User: The target is bis(5'-nucleosyl)-tetraphosphatase (symmetrical) from Fusobacterium.

Target sequence: MFEKLRCEVQKRVTPKRYTHILGVEEKAVELGKKYQADENKLRIAAILHDVAKSMQVDELEKICRENFSAELTEEDLKITEILHGFVGSIIARKEFGIDDTEILDAIKYHTIGKKGLSIVGRIIYIADGIEKNRDYPGVEYLREMTNKDLNQGIICEIDHKEEYLKSVGGKLHKNTLEMKNWLEQLKVGGTR

Starting minibinder: MTPEEIRAAAELYRRTTDPSLRRELREALREAARASGGGPVTEALQMYLAEEGNRELAEVVRDI

Predicted starting complex, target first:
Amino acid sequence: MFEKLRCEVQKRVTPKRYTHILGVEEKAVELGKKYQADENKLRIAAILHDVAKSMQVDELEKICRENFSAELTEEDLKITEILHGFVGSIIARKEFGIDDTEILDAIKYHTIGKKGLSIVGRIIYIADGIEKNRDYPGVEYLREMTNKDLNQGIICEIDHKEEYLKSVGGKLHKNTLEMKNWLEQLKVGGTR
Amino acid sequence: MTPEEIRAAAELYRRTTDPSLRRELREALREAARASGGGPVTEALQMYLAEEGNRELAEVVRDI
């Protein structure tokens, strides 16, 4: 099953993107063992998360207008980094027969996050940013933080995004901010 | 590129019609995105450019 799935995705993305996808799968399985998450769900979500990455902007926008108009704003529709996750969830369901909502949400929200994401979705979110082929400044710190605490690793990555966005005059996406606030509240009140 | 240089480049790109200057600005952004290593900062840059109405610059950095 997984080998067939990887082969289909390889046909749809660039070689560099495919290398990244394999890195995400490997990192997701590693974190899944540590945090006791479903390995099969993690593999499927990782393999498919970027399946729509090479699609044309106009095609992504059209599909999102037809399927997600109640959820995505006009501003969201301009941002392909948002759209390819949403379209990827449609492809996973319609072309690959994926009906599991944890897998579909992990794909759909892998760039902007979502308040209430399952552990599968949270692992895919952070694995995308820290898989072995990433070499940006600070990535080793994020890997270390994530190994200590999954949610804290995610919060730390979001803080880095927020710091950068503030420096250029931008702001976090609403979903990303809401997820961070939710994860921070979980840490404070999670044992209660 | 510094955050100030990125903002200035994006603003200039919106205002200029000079094809040579637009080409230079696209290459500068592409190089800045490559230096960021394709991580969360590159993603944030792409989203910032798109939100600011610089879809063409955002596309330059989309698949770095």

Every structure and effect on binding described here is computed, not measured.

What do the binder mutations G39Q and E59K do?

Advisor: Gly39, in a loop, grazes target Arg134 and Tyr136, while Glu59 in helix 4 rests on target Val57. Computed binding drops sharply. The binder cannot be placed reliably, so no contacts explain the loss.

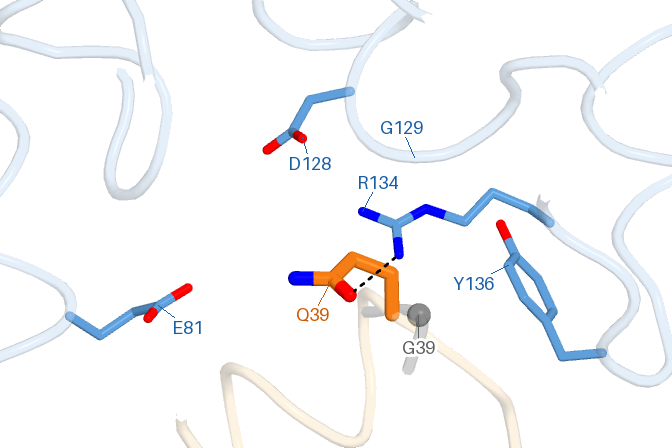
G39Q near target Arg134 and Tyr136, with the old side chain gray, the new one orange and target residues blue. These views use one predicted model apiece and draw its polar contacts as dashes; the discussion ignores those that don't recur across predictions.

User: What about V41L?

Advisor: Val41 in helix 3 lies against target Tyr164. The modelled interaction gets stronger, making this the running best. Leucine keeps that contact and may cover the aromatic ring better, while binder Ile6 now meets target Val168.

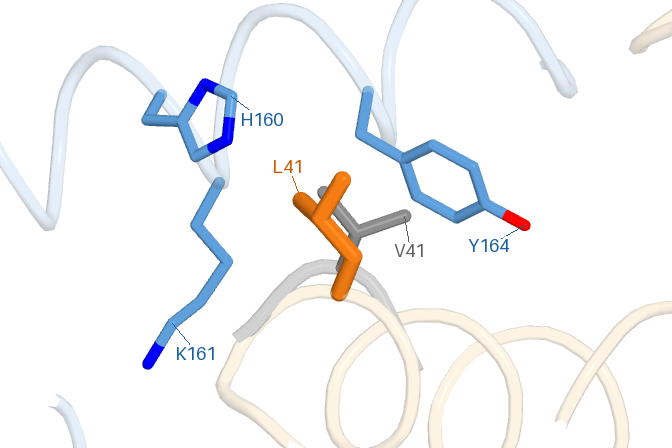
V41L beside target His160, Lys161 and Tyr164.

User: And adding Y48A with R55Q?

Advisor: Tyr48 in helix 3 contacts target Val168 and Gly170, hydrogen-bonding to the Val168 backbone. Arg55 in helix 4 touches target Val57 and forms salt bridges with Asp58 and Glu61. The pair is predicted to impair binding. Ala48 hardly reaches the target, and Gln55 bonds to the target's Lys78 backbone instead. Losing either the ring or the charge could be responsible.

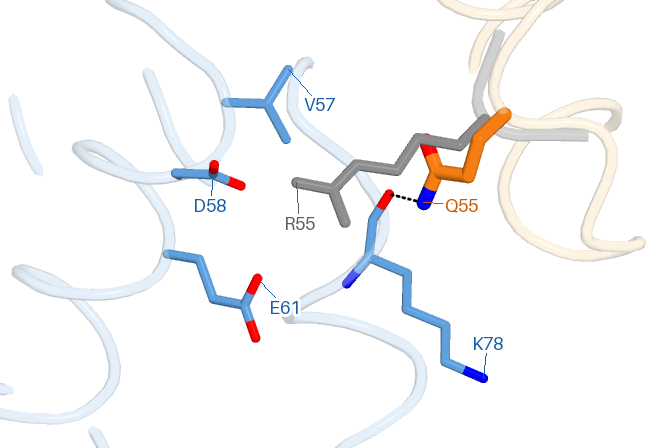
R55Q with target Val57, Asp58, Glu61 and Lys78.

User: How does P3F fare?

Advisor: Pro3 in helix 1 sits against target Ser167 and Val168. The modelled interaction gets much weaker. No dependable arrangement emerges, so poor room for the large ring is only a guess.

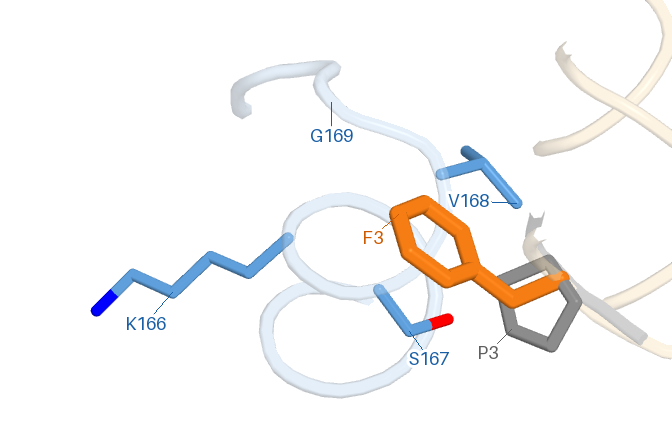
P3F near target Ser167 and Val168.

User: What happens with E43Q?

Advisor: Glu43 in helix 3 touches target Glu81 and Thr111 and forms a salt bridge with Lys161, with the negative charges of Glu81 and Asp128 nearby. Computed binding goes up, and the mutation is kept. Gln43 retains the packing and hydrogen-bonds to target Lys161, so the neutral amide probably relieves repulsion while preserving a polar link.

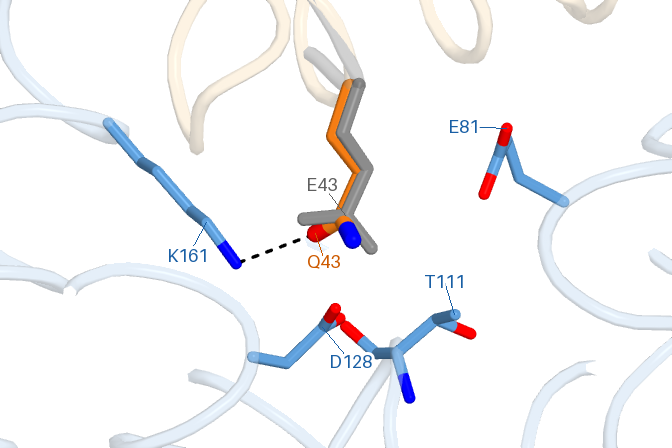
E43Q among target Glu81, Thr111, Asp128 and Lys161.

User: And Q46A?

Advisor: Gln46 in helix 3 hydrogen-bonds to target Thr80 and leans on Glu81. Computed binding is about the same, so the running best keeps glutamine. Ala46 only brushes Glu81, but binder Arg62 gains a salt bridge to that target residue, perhaps offsetting the losses.

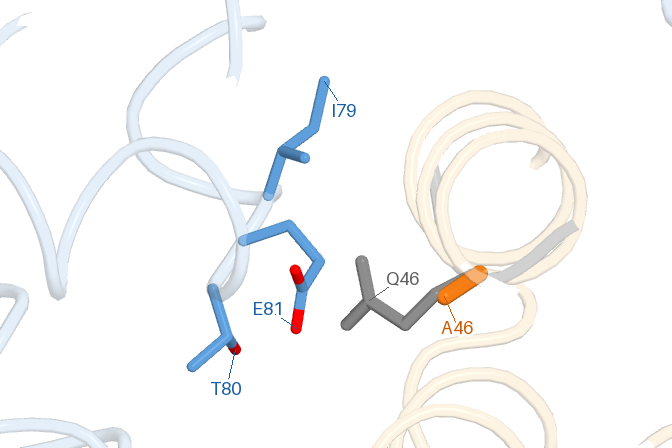
Q46A beside target Ile79, Thr80 and Glu81.

User: What about L41N with E59S?

Advisor: Binder Leu41 contacts target Tyr164, and Glu59 touches target Val57 and hydrogen-bonds to Thr80. This design weakens the modelled interaction. Asn41 still meets Tyr164, while Ser59 scarcely reaches Val57 and loses the hydrogen bond. A polar amide probably suits the ring less than leucine does, though either mutation could be the cause.

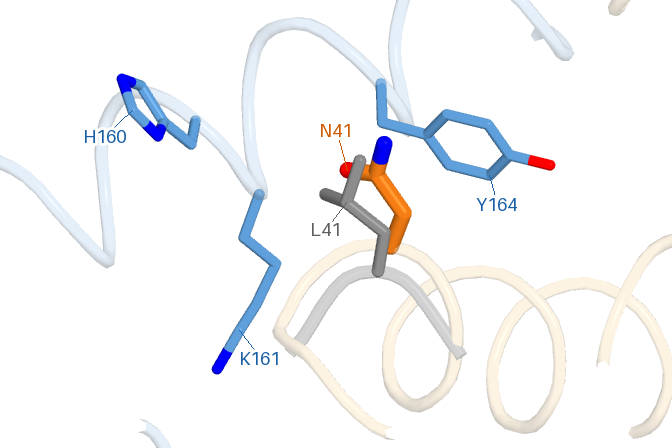
L41N with target His160, Lys161 and Tyr164.

User: How do Q46Y and R55L do together?

Advisor: Binder Gln46 engages target Thr80 and Glu81, and Arg55 rests on target Val57. Computed binding falls steeply. Tyr46 adds contacts with target Ile79 and the Thr80 backbone, but binder positions 55 and 59 both leave Val57, and Gln43 leaves target Thr111. The bulkier ring may shift the binder, or the arginine may be missed.

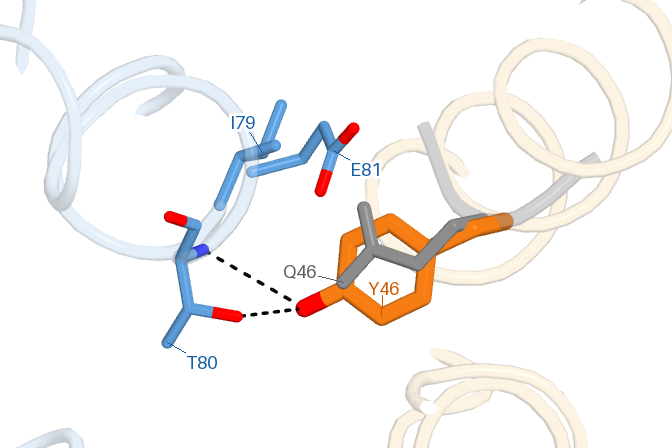
Q46Y beside target Ile79, Thr80 and Glu81.

User: And P40W with Q43E?

Advisor: Pro40 in helix 3 nestles against target Tyr136, Glu157 and Lys161, while binder Gln43 meets target Glu81, Thr111 and Lys161. The pair is predicted to impair binding severely. Trp40 also reaches target His160 and Tyr164, but binder Gly38 loses its hydrogen bond to target Arg134. Glu43 restores the charge disfavored earlier, and tryptophan may add to the cost by displacing the loop.

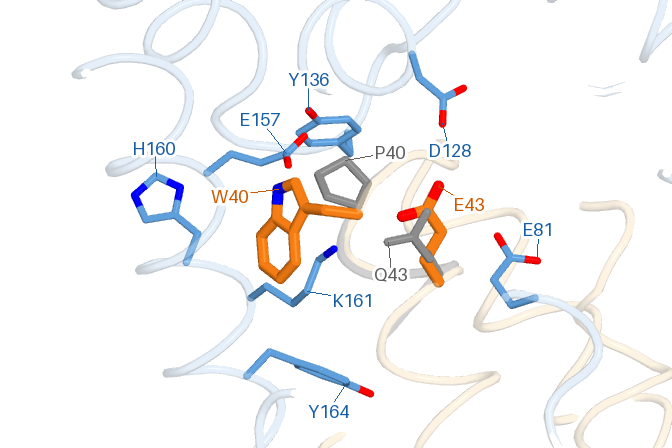
P40W and Q43E with target Glu81, Asp128, Tyr136, Lys161 and Tyr164.

User: What do G38W and P40H give?

Advisor: The backbone of loop residue Gly38 bonds to target Arg134, and Pro40 sits on target Tyr136, Glu157 and Lys161. The modelled interaction becomes far weaker. There is no trustworthy placement to inspect, but two large rings might disrupt the turn into helix 3.

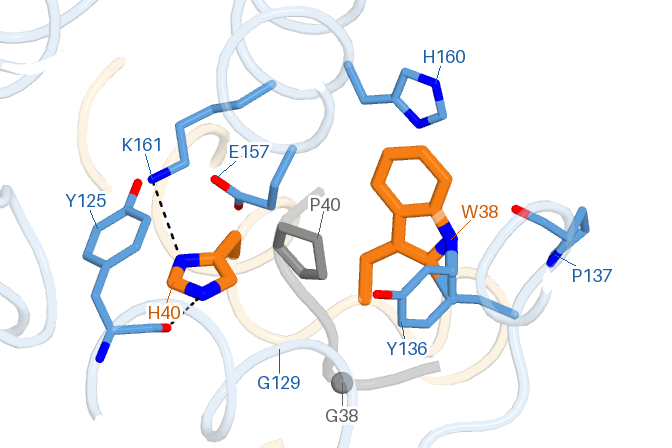
G38W and P40H near target Tyr136, Glu157 and Lys161.

User: How about G37M with G38D?

Advisor: In the same loop, Gly37 skims target Arg134, Asp135 and Tyr136, next to Gly38's bond with Arg134. Computed binding goes down. Yet Met37 reaches target Tyr164, and Asp38 gains a salt bridge to target Arg134 and a hydrogen bond to the Asp135 backbone. These contacts don't explain the decline; the loop may need backbone angles that glycine adopts most easily.

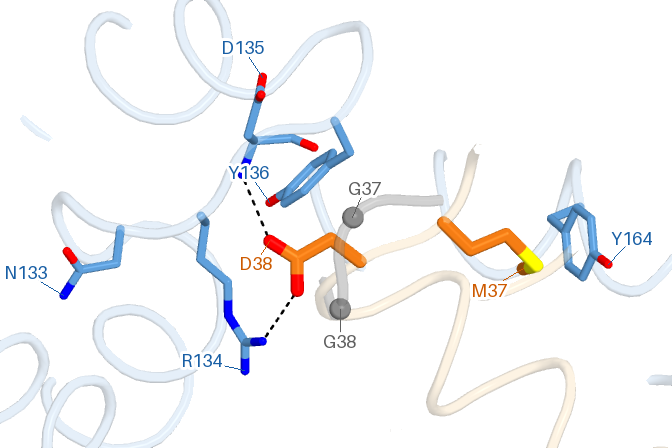
G37M and G38D with target Arg134, Asp135, Tyr136 and Tyr164.

User: And S20E with S36L?

Advisor: Both are in helix 2, where Ser20 has no lasting target contact and Ser36 just brushes target Tyr136. The design is predicted to improve binding and becomes the running best. Leu36 settles against target Tyr164, which binder Ala44 no longer touches, while Glu20 finds no partner. Hydrophobic cover of the ring is a plausible reason, though neither mutation is tested alone.

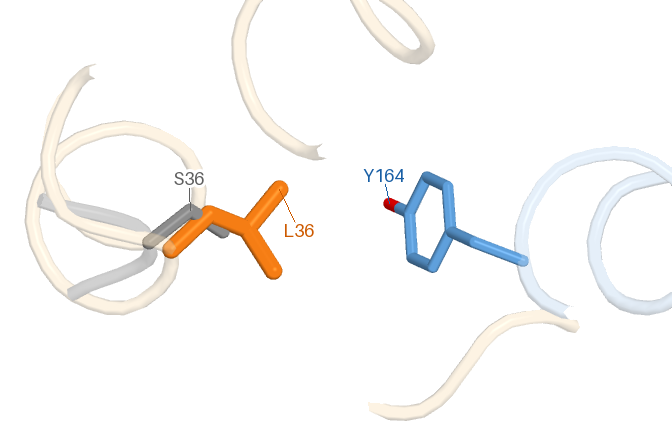
S36L beside target Tyr164.

User: What does E51Q do?

Advisor: Glu51 in helix 3 lies against target Ile79. The modelled interaction is essentially unchanged, and the mutation is not kept. Gln51 hydrogen-bonds to the backbone of target Lys171 instead, apparently an even trade.

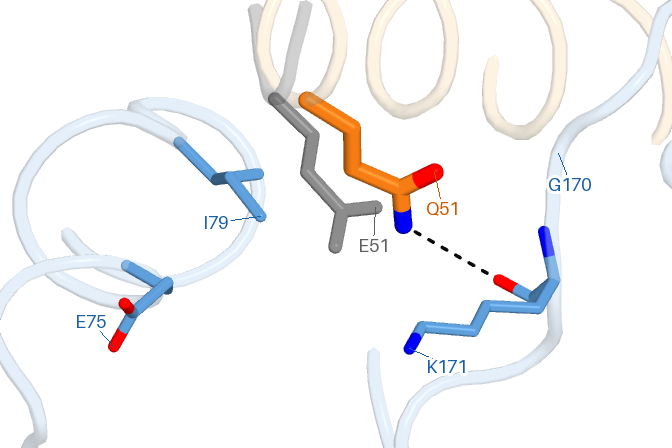
E51Q with target Glu75, Ile79, Gly170 and Lys171.

User: What about L29I and E52S?

Advisor: Neither Leu29 in helix 2 nor Glu52 in helix 3 touches the target consistently. Computed binding rises, and both mutations join the running best. The new residues also lack stable target contacts, although binder Gln43 gains a hydrogen bond to target Glu81. The effect may be indirect, through helix packing or overall charge.

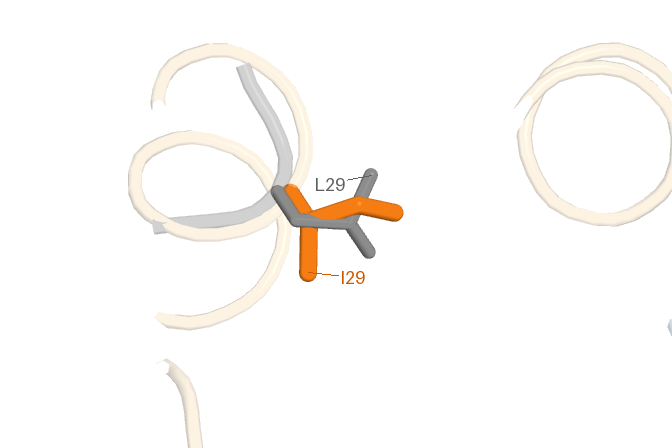
L29I, with no target residue near enough to draw.

User: How does G38Y with G39D fare?

Advisor: Binder Gly38 makes its backbone bond to target Arg134, and Gly39 lightly touches target Arg134 and Tyr136. The modelled interaction weakens greatly. Tyr38 lies on Arg134 without that bond, Asp39 only grazes Tyr136, and binder Arg55 loses target Val57 and Asp58. Replacing the glycines may reshape the loop and tilt the binder.

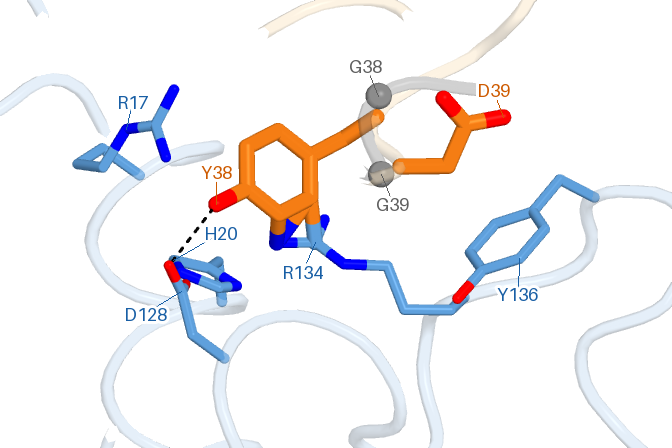
G38Y and G39D near target Asp128, Arg134 and Tyr136.

User: And Q43Y with R55Q?

Advisor: Binder Gln43 hydrogen-bonds to target Glu81 and Lys161, while Arg55 touches target Val57 and pairs with Asp58. Computed binding goes down a long way. Tyr43 fits against target Glu81, Thr111 and Lys161 without either hydrogen bond, and Gln55 turns to target Lys78. Lost polar links at either site could account for it.

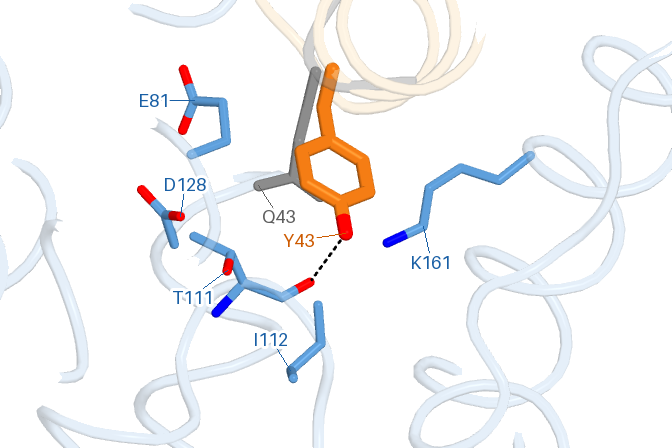
Q43Y among target Glu81, Thr111, Asp128 and Lys161.

User: What does E51Q do on the current running best?

Advisor: Binder Glu51 still rests on target Ile79. Computed binding holds roughly level, so glutamate stays. Gln51 again swaps that contact for a bond to the target's Lys171 backbone, suggesting that the charge here matters little.

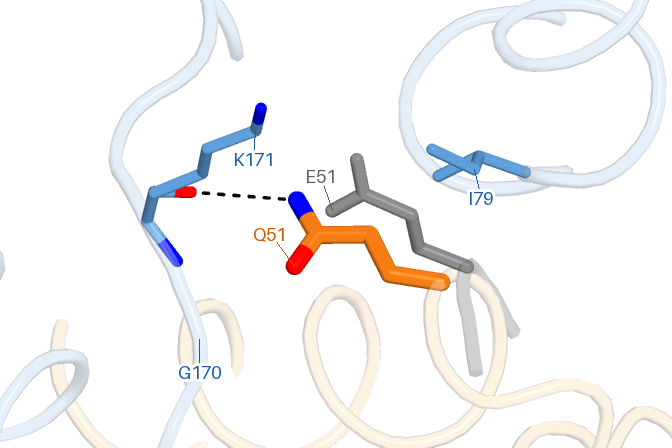
E51Q beside target Ile79, Gly170 and Lys171.

User: Which design is best overall?

Advisor: The one carrying S20E, L29I, S36L, V41L, E43Q and E52S. Its interface is confidently modelled, and its predicted binding is far stronger than the starting design's.

Its sequence: MTPEEIRAAAELYRRTTDPELRRELREAIREAARALGGGPLTQALQMYLAESGNRELAEVVRDI

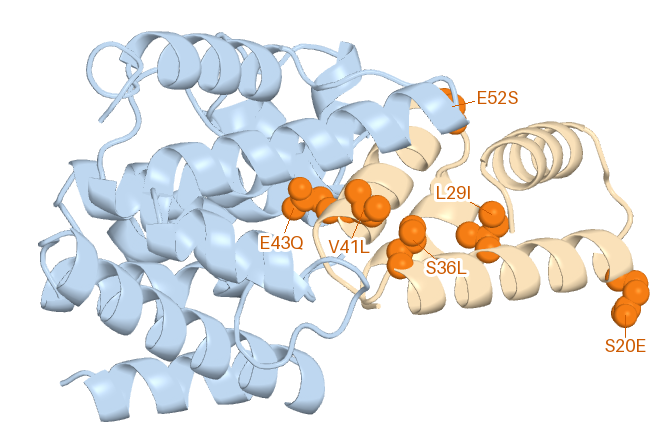
The final complex, with the target pale blue, the binder pale orange and side chains that differ from the start as orange spheres.

User: What does this target want from a binder?

Advisor: The predictions favor hydrophobic side chains around target Tyr164, with leucine at binder position 41 and probably at 36. At binder position 43 they favor a neutral amide, which can hydrogen-bond to target Glu81 and Lys161 without bringing negative charge near Glu81 and Asp128. They also prefer proline to phenylalanine at binder position 3.

Less directly, paired mutations support keeping the binder's Gly37 to Gly39 loop by target Arg134, compact Pro40 against target Tyr136, aromatic Tyr48 on target Val168, and charged Arg55 and Glu59 by target Val57, where the arginine can reach Asp58. Binder position 46 tolerates alanine, and 51 tolerates glutamine.

The predictions argue against bulky rings in the binder's loop or at position 40, an acid at 43, and removing the positive charge at 55. Extra contacts alone are a poor guide, since several designs gain them while computed binding falls.